The target is the 16S rRNA (guanine(966)-N(2))-methyltransferase RsmD from Myxococcota.

Target sequence: MRITGGKLRGQTLKAPEARGVRPSADRVREAVGSILAARDAFAGARVLDLFAGSGAYGFEALSRGASSVVAVDRLPLALQTIQSNARRLGVTIDTQRADLLGSPARSLAMLASYAPFDLVFVDPPYEEIEKLPSILDSFTEQGILQQGALLVVEGPSVKRPPDFEHLAPLRVYRYGDTQIALFVNEGKRKKDS

Starting minibinder: DEDDEDDIEMLLILKAFVKYNGPYMTVEEIKKRFLETVKDIFPEENVEIFAKNFSDLYEKVKK

Here is the predicted structure of the unmutated complex.
Amino acid sequence: MRITGGKLRGQTLKAPEARGVRPSADRVREAVGSILAARDAFAGARVLDLFAGSGAYGFEALSRGASSVVAVDRLPLALQTIQSNARRLGVTIDTQRADLLGSPARSLAMLASYAPFDLVFVDPPYEEIEKLPSILDSFTEQGILQQGALLVVEGPSVKRPPDFEHLAPLRVYRYGDTQIALFVNEGKRKKDS
Amino acid sequence: DEDDEDDIEMLLILKAFVKYNGPYMTVEEIKKRFLETVKDIFPEENVEIFAKNFSDLYEKVKK
């Protein structure tokens, strides 16, 4: 797989050789990168890459002008692969091992030292997408996300996008079997009326 | 309608393509990469309009 845009475009990323790590398609990542660039989402952004896998979204963001990336995965081999790619490319990514769904309170405590984030990528195992509100609504409640932060959720086109209490849907894009859903953190003081 | 929203977003994507790739790519390379990117995102008829009018749209977003 490769970085699709920005100053590192064309550089190759090695994927971890572990079961349960699904590489995102270069074409889907290029589309996501282009959509976010059109929204001025990268420049200076503090990026959170949840379920990071190979770290492809985090590296894409750095290449396109993000200021920092924290990459989170429960698999040590995924995080080791991310650090190996970062060293080869001459960039820095902070890696953190966490089981976001199995240990949400511990995960929130760890992320608080890096908060707030401006741009969040979420590419979970597809069978876990319906569990996302239980942790990501806590992110908005705990100040993990900057007001106006963008959240990008990748999933299968056959599933509905997650329904969050505090993250407002912006747009859904479909690329065959893959769905990209964008959300924005409107903050905890938004009025309903 | 959704066609207007798609056209607006494609124009913003083109503007970003020109901003970030203009120093490194020719106009023809930008056109090729832009069209390859948007054809998988947006309806074919919208993409074909952008391809047909690319030179005018490119000059519009360059400013």
């Amino acid at each position: 797989m490769r970085i699709t845009g920005g100053k590192l475009r064309g550089q190759t990323l090695k994927a971890p050789e572990a079961r349960g790590v699904r590489p995102s398609a270069d074409r889907v990542r290029e589309a996501v990168g282009s959509i976010l660039a059109a929204r001025d989402a990268f420049a200076g952004a503090r990026v959170l890459d949840l379920f990071a896998g190979s770290g492809a979204y985090g590296f894409e963001a750095l290449s396109r002008g993000a200021s920092s990336v924290v990459a989170v995965d429960r698999l040590p081999l995924a995080l080791q692969t991310i650090q190996s790619n970062a060293r080869r490319l001459g960039v820095t990514i902070d890696t953190q091992r966490a089981d976001l769904l199995g240990s949400p309170a511990r995960s929130l405590a760890m992320l608080a030292s890096y908060a707030p984030f401006d741009l969040v990528f979420v590419d979970p195992p597809y069978e876990e997408i319906e569990k996302l509100p239980s942790i990501l609504d806590s992110f908005t409640e705990q100040g993990i996300l900057q007001q106006g932060a963008l959240l990008v959720v990748e999933g299968p086109s056959v599933k509905r996008p997650p329904d969050f209490e505090h993250l407002a849907p912006l747009r859904v894009y479909r690329y065959g079997d893959t769905q990209i859903a964008l959300f924005v953190n409107e903050g905890k003081r938004k009025k309903d009326s | 309608d959704e066609d207007d929203e798609d056209d607006i977003e494609m124009l913003l994507i083109l503007k970003a393509f020109v901003k970030y790739n203009g120093p490194y790519m020719t106009v023809e390379e930008i056109k090729k990469r832009f069209l390859e990117t948007v054809k998988d995102i947006f309806p074919e008829e919208n993409v074909e309009i952008f391809a047909k009018n690319f030179s005018d749209l490119y000059e519009k977003v360059k400013k």

Nothing here is measured: every structure and every effect on binding is a computed prediction.

## Round 1: Leu12

Leu12, in the binder's first helix, changes to Gln. The starting design has no reliably modelled position on the target, so the leucine has no assignable partners. Following this mutation, the complex is predicted to show impaired binding. The variant cannot be placed with confidence either, leaving the loss unexplained.

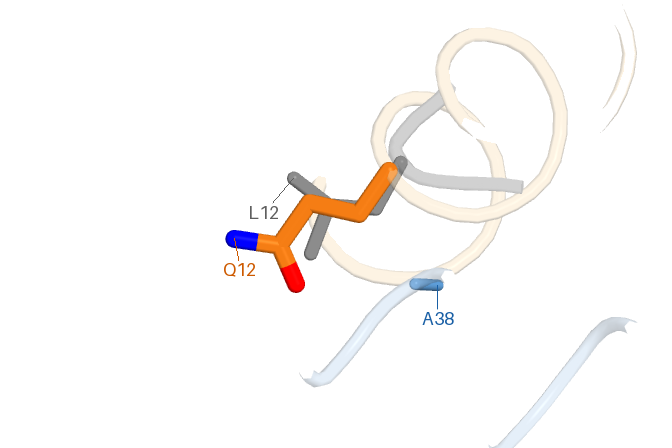
Leu12 to Gln near target Ala38, with the old side chain in gray, the new one in orange and the target in blue. Only one of the repeated predictions is pictured each time, with dashes for its possible hydrogen bonds; the description keeps to bonds found in a majority of the models.

## Round 2: Ala16

In the same helix, Ala16, whose partners are equally uncertain, changes to Leu. Once this larger side chain is in the sequence, affinity is expected to be lower. Again no dependable complex emerges to suggest why, and the starting design remains the running best.

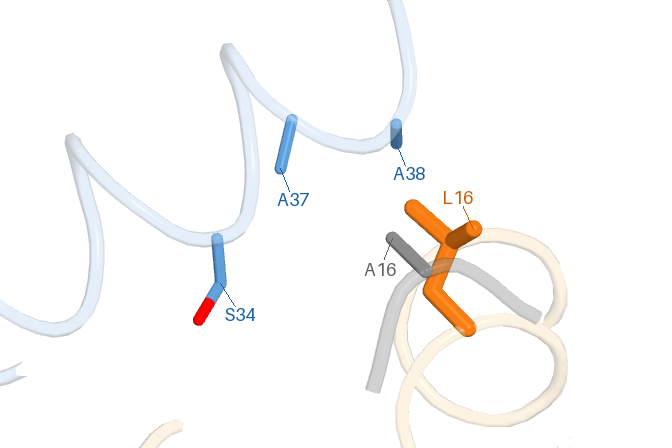
Ala16 to Leu, with target Ser34, Ala37 and Ala38.

## Round 3: Tyr20 and Thr37

Tyr20 to Asp in the first helix accompanies Thr37 to Met in the second; neither original residue has defined contacts. Predicted affinity after these mutations is greatly improved, and the variant becomes the running best.

The binder now takes a definite position. Asp20 forms a salt bridge with target Arg9, hydrogen-bonds to it through its own backbone, and also hydrogen-bonds to the backbone of target Gly6. Met37 lies against Glu30, Ala31 and Ser34 on a target helix. A charge pair and a longer nonpolar side chain plausibly anchor both binder helices, though their contributions cannot be separated.

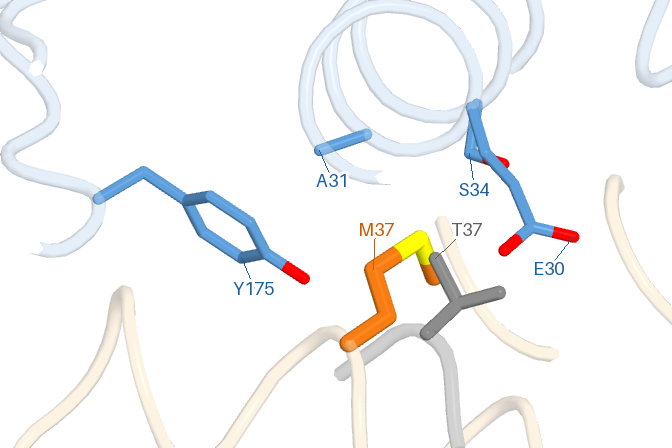
Thr37 to Met, with target Glu30, Ala31, Ser34 and Tyr175.

## Round 4: Phe17 and Ile41

Phe17, which grazes target Glu30 and Ser34 from the first helix, changes to Trp. Ile41, which rests on target Tyr173 and Tyr175 from the second, changes to Val. Following these mutations, the modelled complex shows severely impaired binding. The binder loses its defined position. Tryptophan may crowd the target helix, or valine may leave a gap beside the tyrosines.

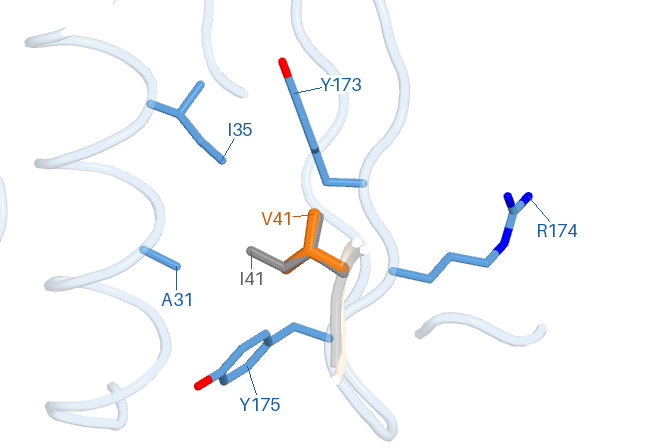
Ile41 to Val, laid onto the earlier design's pose, with target Ile35, Tyr173 and Tyr175.

## Round 5: Arg33 and Phe42

Arg33, a second-helix residue salt-bridged to target Glu30, changes to Tyr. Phe42, a loop residue in light contact with target Arg171 and Tyr173, changes to Leu. With both in the sequence, affinity is predicted to be much lower. No convincing arrangement of the complex remains. Losing the charge pair is a plausible cause, but losing the ring at position 42 may also matter.

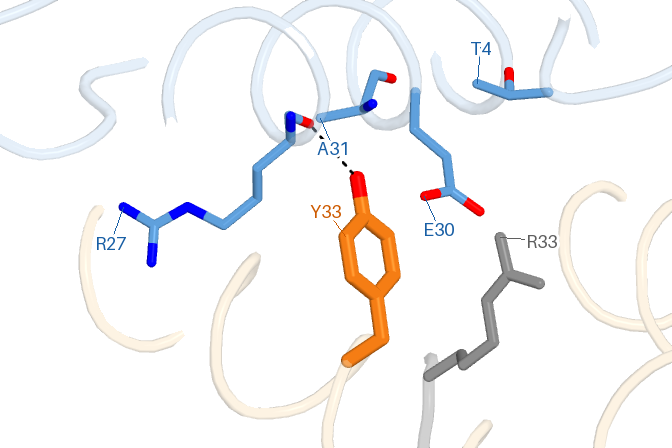
Arg33 to Tyr, with target Arg27, Glu30 and Ala31.

## Round 6: Leu12 and Met37

Leu12 to Ser replaces a residue that just reaches target Ala38, and Met37 to His replaces one seated on target Glu30, Ala31 and Ser34. Computed affinity afterwards is sharply reduced. The binder's placement becomes uncertain. A rigid, polar ring may fit where methionine lay only poorly, while serine may destabilize the first helix.

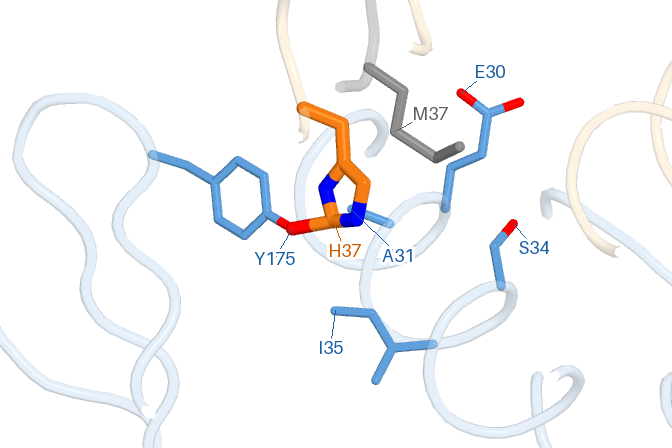
Met37 to His, with target Glu30, Ala31 and Ser34.

## Round 7: Asn21

Asn21, which brushes target Arg9 from the first helix, changes to Asp. Following this mutation, predicted binding is greatly impaired. There is no trustworthy pose from which to read a cause. Although an acid might seem suited to Arg9, it could be repelled by the binder's own Asp20 or by target Glu30.

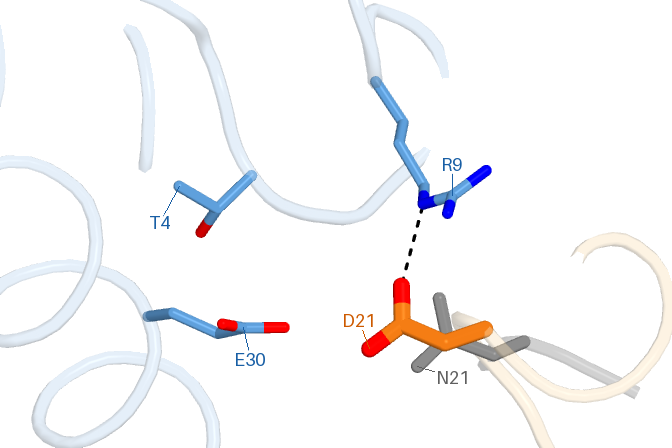
Asn21 to Asp, with target Thr4, Arg9 and Glu30.

## Round 8: Asp6 and Asp20

Asp6, salt-bridged to target Arg171 from the first helix, changes to Asn, and Asp20, which holds target Gly6 and Arg9, changes to Glu. Once both are present, affinity is expected to be lower.

Asn6 only skims Arg171. Glu20 keeps the salt bridge and the bond to Gly6 and leans on target Gly5, but its backbone no longer bonds to Arg9. The longer acid may fit this target loop less well, although this round alone cannot assign the loss.

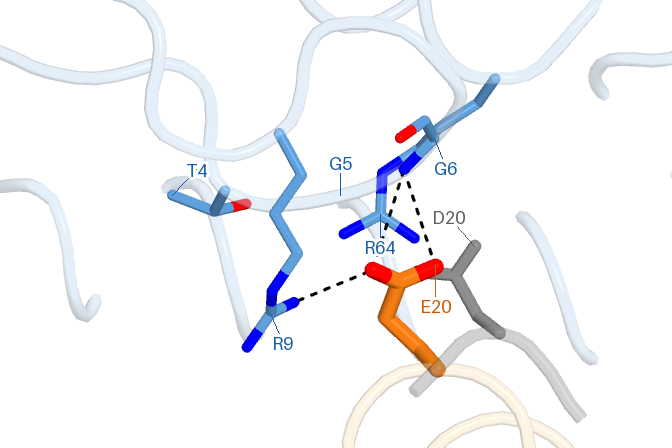
Asp20 to Glu, with target Gly5, Gly6 and Arg9.

## Round 9: Glu9 and Ile13

Glu9 to Asp and Ile13 to Val shorten side chains on the first helix. Glu9 forms salt bridges with target Arg39 and Arg171, lies against Arg171 and Tyr173, and hydrogen-bonds to the tyrosine. Ile13 sits on target Ile35 and Ala38. Modelled affinity after the mutations is reduced.

Asp9 keeps Arg171 and the hydrogen bond but loses Arg39 and the packing against Tyr173, while Val13 loses Ala38. Binder Phe42 gains contact with Tyr173, apparently too little to offset the shorter reach.

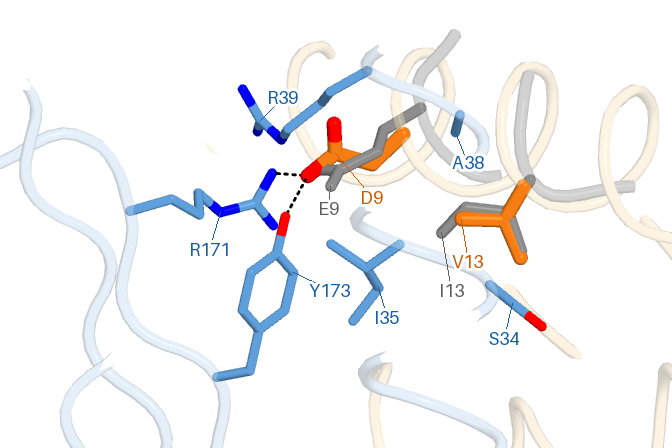
Glu9 to Asp and Ile13 to Val, with target Ile35, Ala38, Arg39, Arg171 and Tyr173.

## Round 10: Tyr24 and Ile41

Tyr24, a loop residue lying against target Arg9, changes to Trp, and Ile41, on target Tyr173 and Tyr175, changes to Glu. Following these mutations, the complex shows a large drop in predicted binding.

Trp24 still meets Arg9. Glu41 touches target Tyr173 and Arg174, with hydrogen bonds involving backbone to Arg171 and Arg174. Elsewhere, binder Leu12 and Phe42 gain packing, but Glu9 loses some, Asp20 loses its bonds to Arg9, and Arg33 comes close to the like-charged target Arg27. A charge in a nonpolar site may be shifting the whole interface, though the tryptophan could contribute.

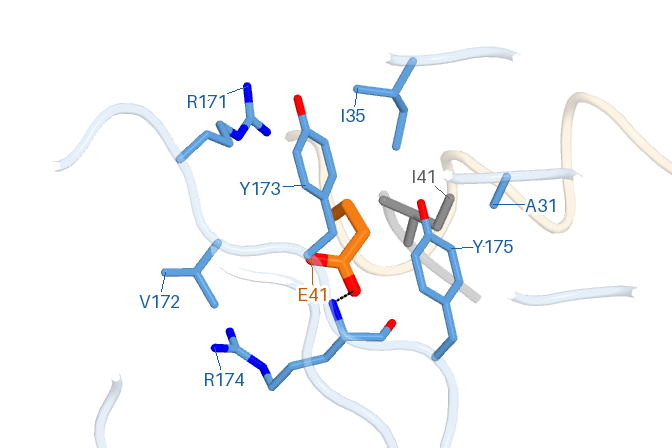
Ile41 to Glu, with target Arg171, Tyr173, Arg174 and Tyr175.

## Round 11: Asp6

Asp6 to Asn now comes alone, removing a charge paired with target Arg171. With it in the sequence, predicted affinity is essentially unchanged, and the mutation is not kept. A hydrogen bond to Arg171 replaces the salt bridge and seems to suffice. This points to Glu20 as the likelier liability in round 8.

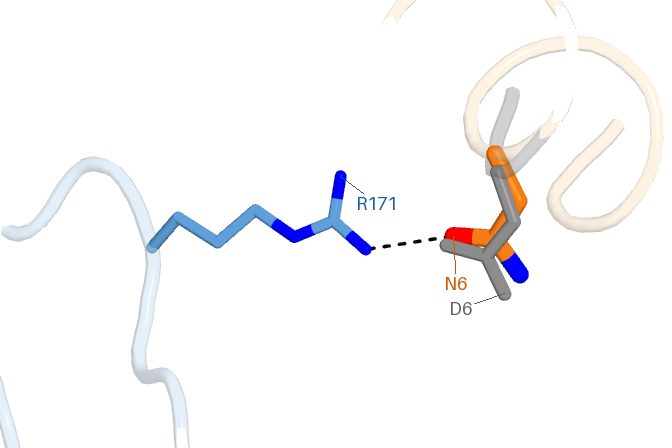
Asp6 to Asn, with target Arg171.

## Round 12: Asp40

Asp40, in the second helix, forms a salt bridge with target Arg27 and rests against target Tyr175; it changes to Leu. Computed affinity after this mutation is reduced. Leu40 touches both residues, and binder Ile41 gains contact with target Ile35. The added packing does not pay, perhaps because a site beside an arginine prefers a small polar group.

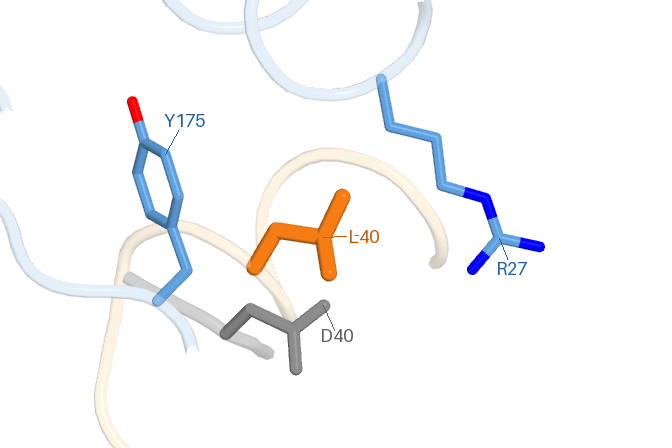
Asp40 to Leu, with target Arg27 and Tyr175.

## Round 13: Tyr24 and Glu36

Tyr24, the ring against target Arg9, changes to Arg. Glu36, which scarcely reaches target Tyr175 from the second helix, changes to Gln. Following the pair, the modelled complex shows impaired binding. Arg24 still lies along Arg9, bringing positive charges together, and Gln36 has no lasting target contact. Repulsion is the likelier cause, though it is not isolated.

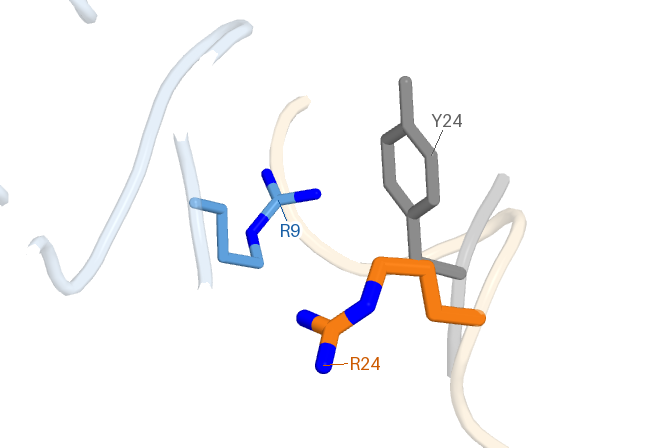
Tyr24 to Arg, with target Arg9.

## Round 14: Ile41

Ile41, in contact with target Tyr173 and Tyr175, changes to Leu. Once leucine is in the sequence, affinity is expected to be higher, and this variant becomes the running best. Leu41 keeps both tyrosines and also reaches target Ile35. Branching farther from the backbone probably lets it fill the space between the target's helix and strand more fully.

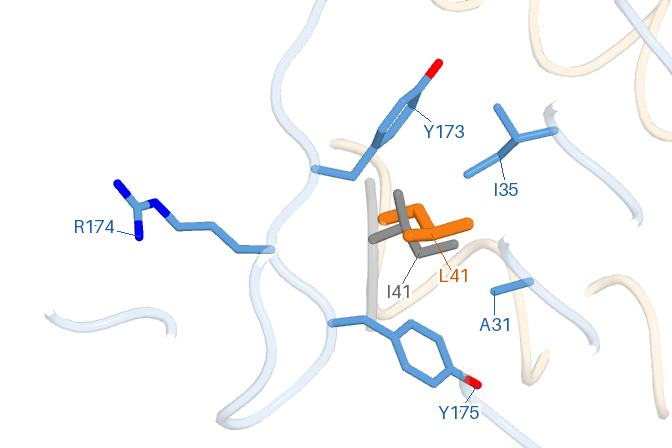
Ile41 to Leu, with target Ile35, Tyr173 and Tyr175.

## Round 15: Asp40

Asp40 changes to Asn. In the running best, which now carries Leu41, the aspartate touches target Tyr175 but makes no salt bridge to Arg27. Predicted affinity after the mutation is improved, and it is kept. Asn40 makes the same contact, so the contacts do not explain the gain. Together with round 12, the result suggests that this position suits a small polar side chain and needs no charge.

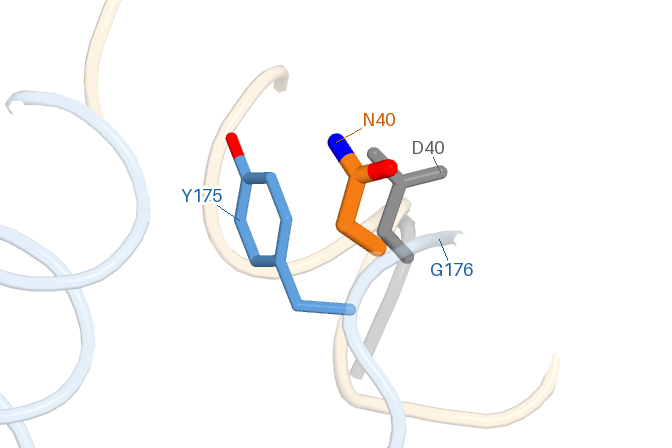
Asp40 to Asn, with target Tyr175 and Gly176.

## What the target wants

The best design overall carries Tyr20 to Asp, Thr37 to Met, Asp40 to Asn and Ile41 to Leu. It has a confidently modelled interface and is predicted to bind far better than the start.

Final sequence: DEDDEDDIEMLLILKAFVKDNGPYMTVEEIKKRFLEMVKNLFPEENVEIFAKNFSDLYEKVKK

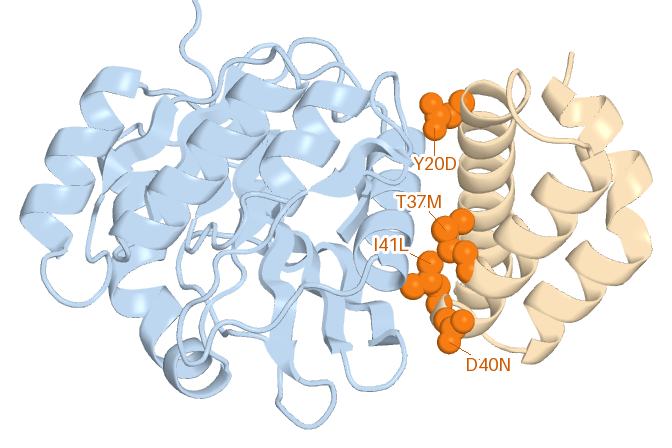
The final complex, with the target in pale blue, the binder in pale orange and the side chains that differ from the start as orange spheres.

The predictions favor a nonpolar center: binder Ile13, Met37 and Leu41 cover the target helix from Ala31 to Ala38, flanked by Ala16 and Phe17, while Leu41 and Phe42 meet the strand bearing Tyr173. Around it they favor complementary charges of suitable length, with Glu9 facing target Arg39 and Arg171, Asp20 facing Arg9, and Arg33 facing Glu30. Neutral Asn21 and aromatic Tyr24 complete the site around target Arg9. Position 40 does best with a small neutral amide, and position 6 accepts Asp or Asn.

The predictions disfavor Asp at 21 and Leu at 40. On the weaker evidence of paired mutations, they also argue against shortening 9 or 13, lengthening the acid at 20, placing a positive charge at 24, removing the one at 33, putting His at 37, or making 41 smaller or charged.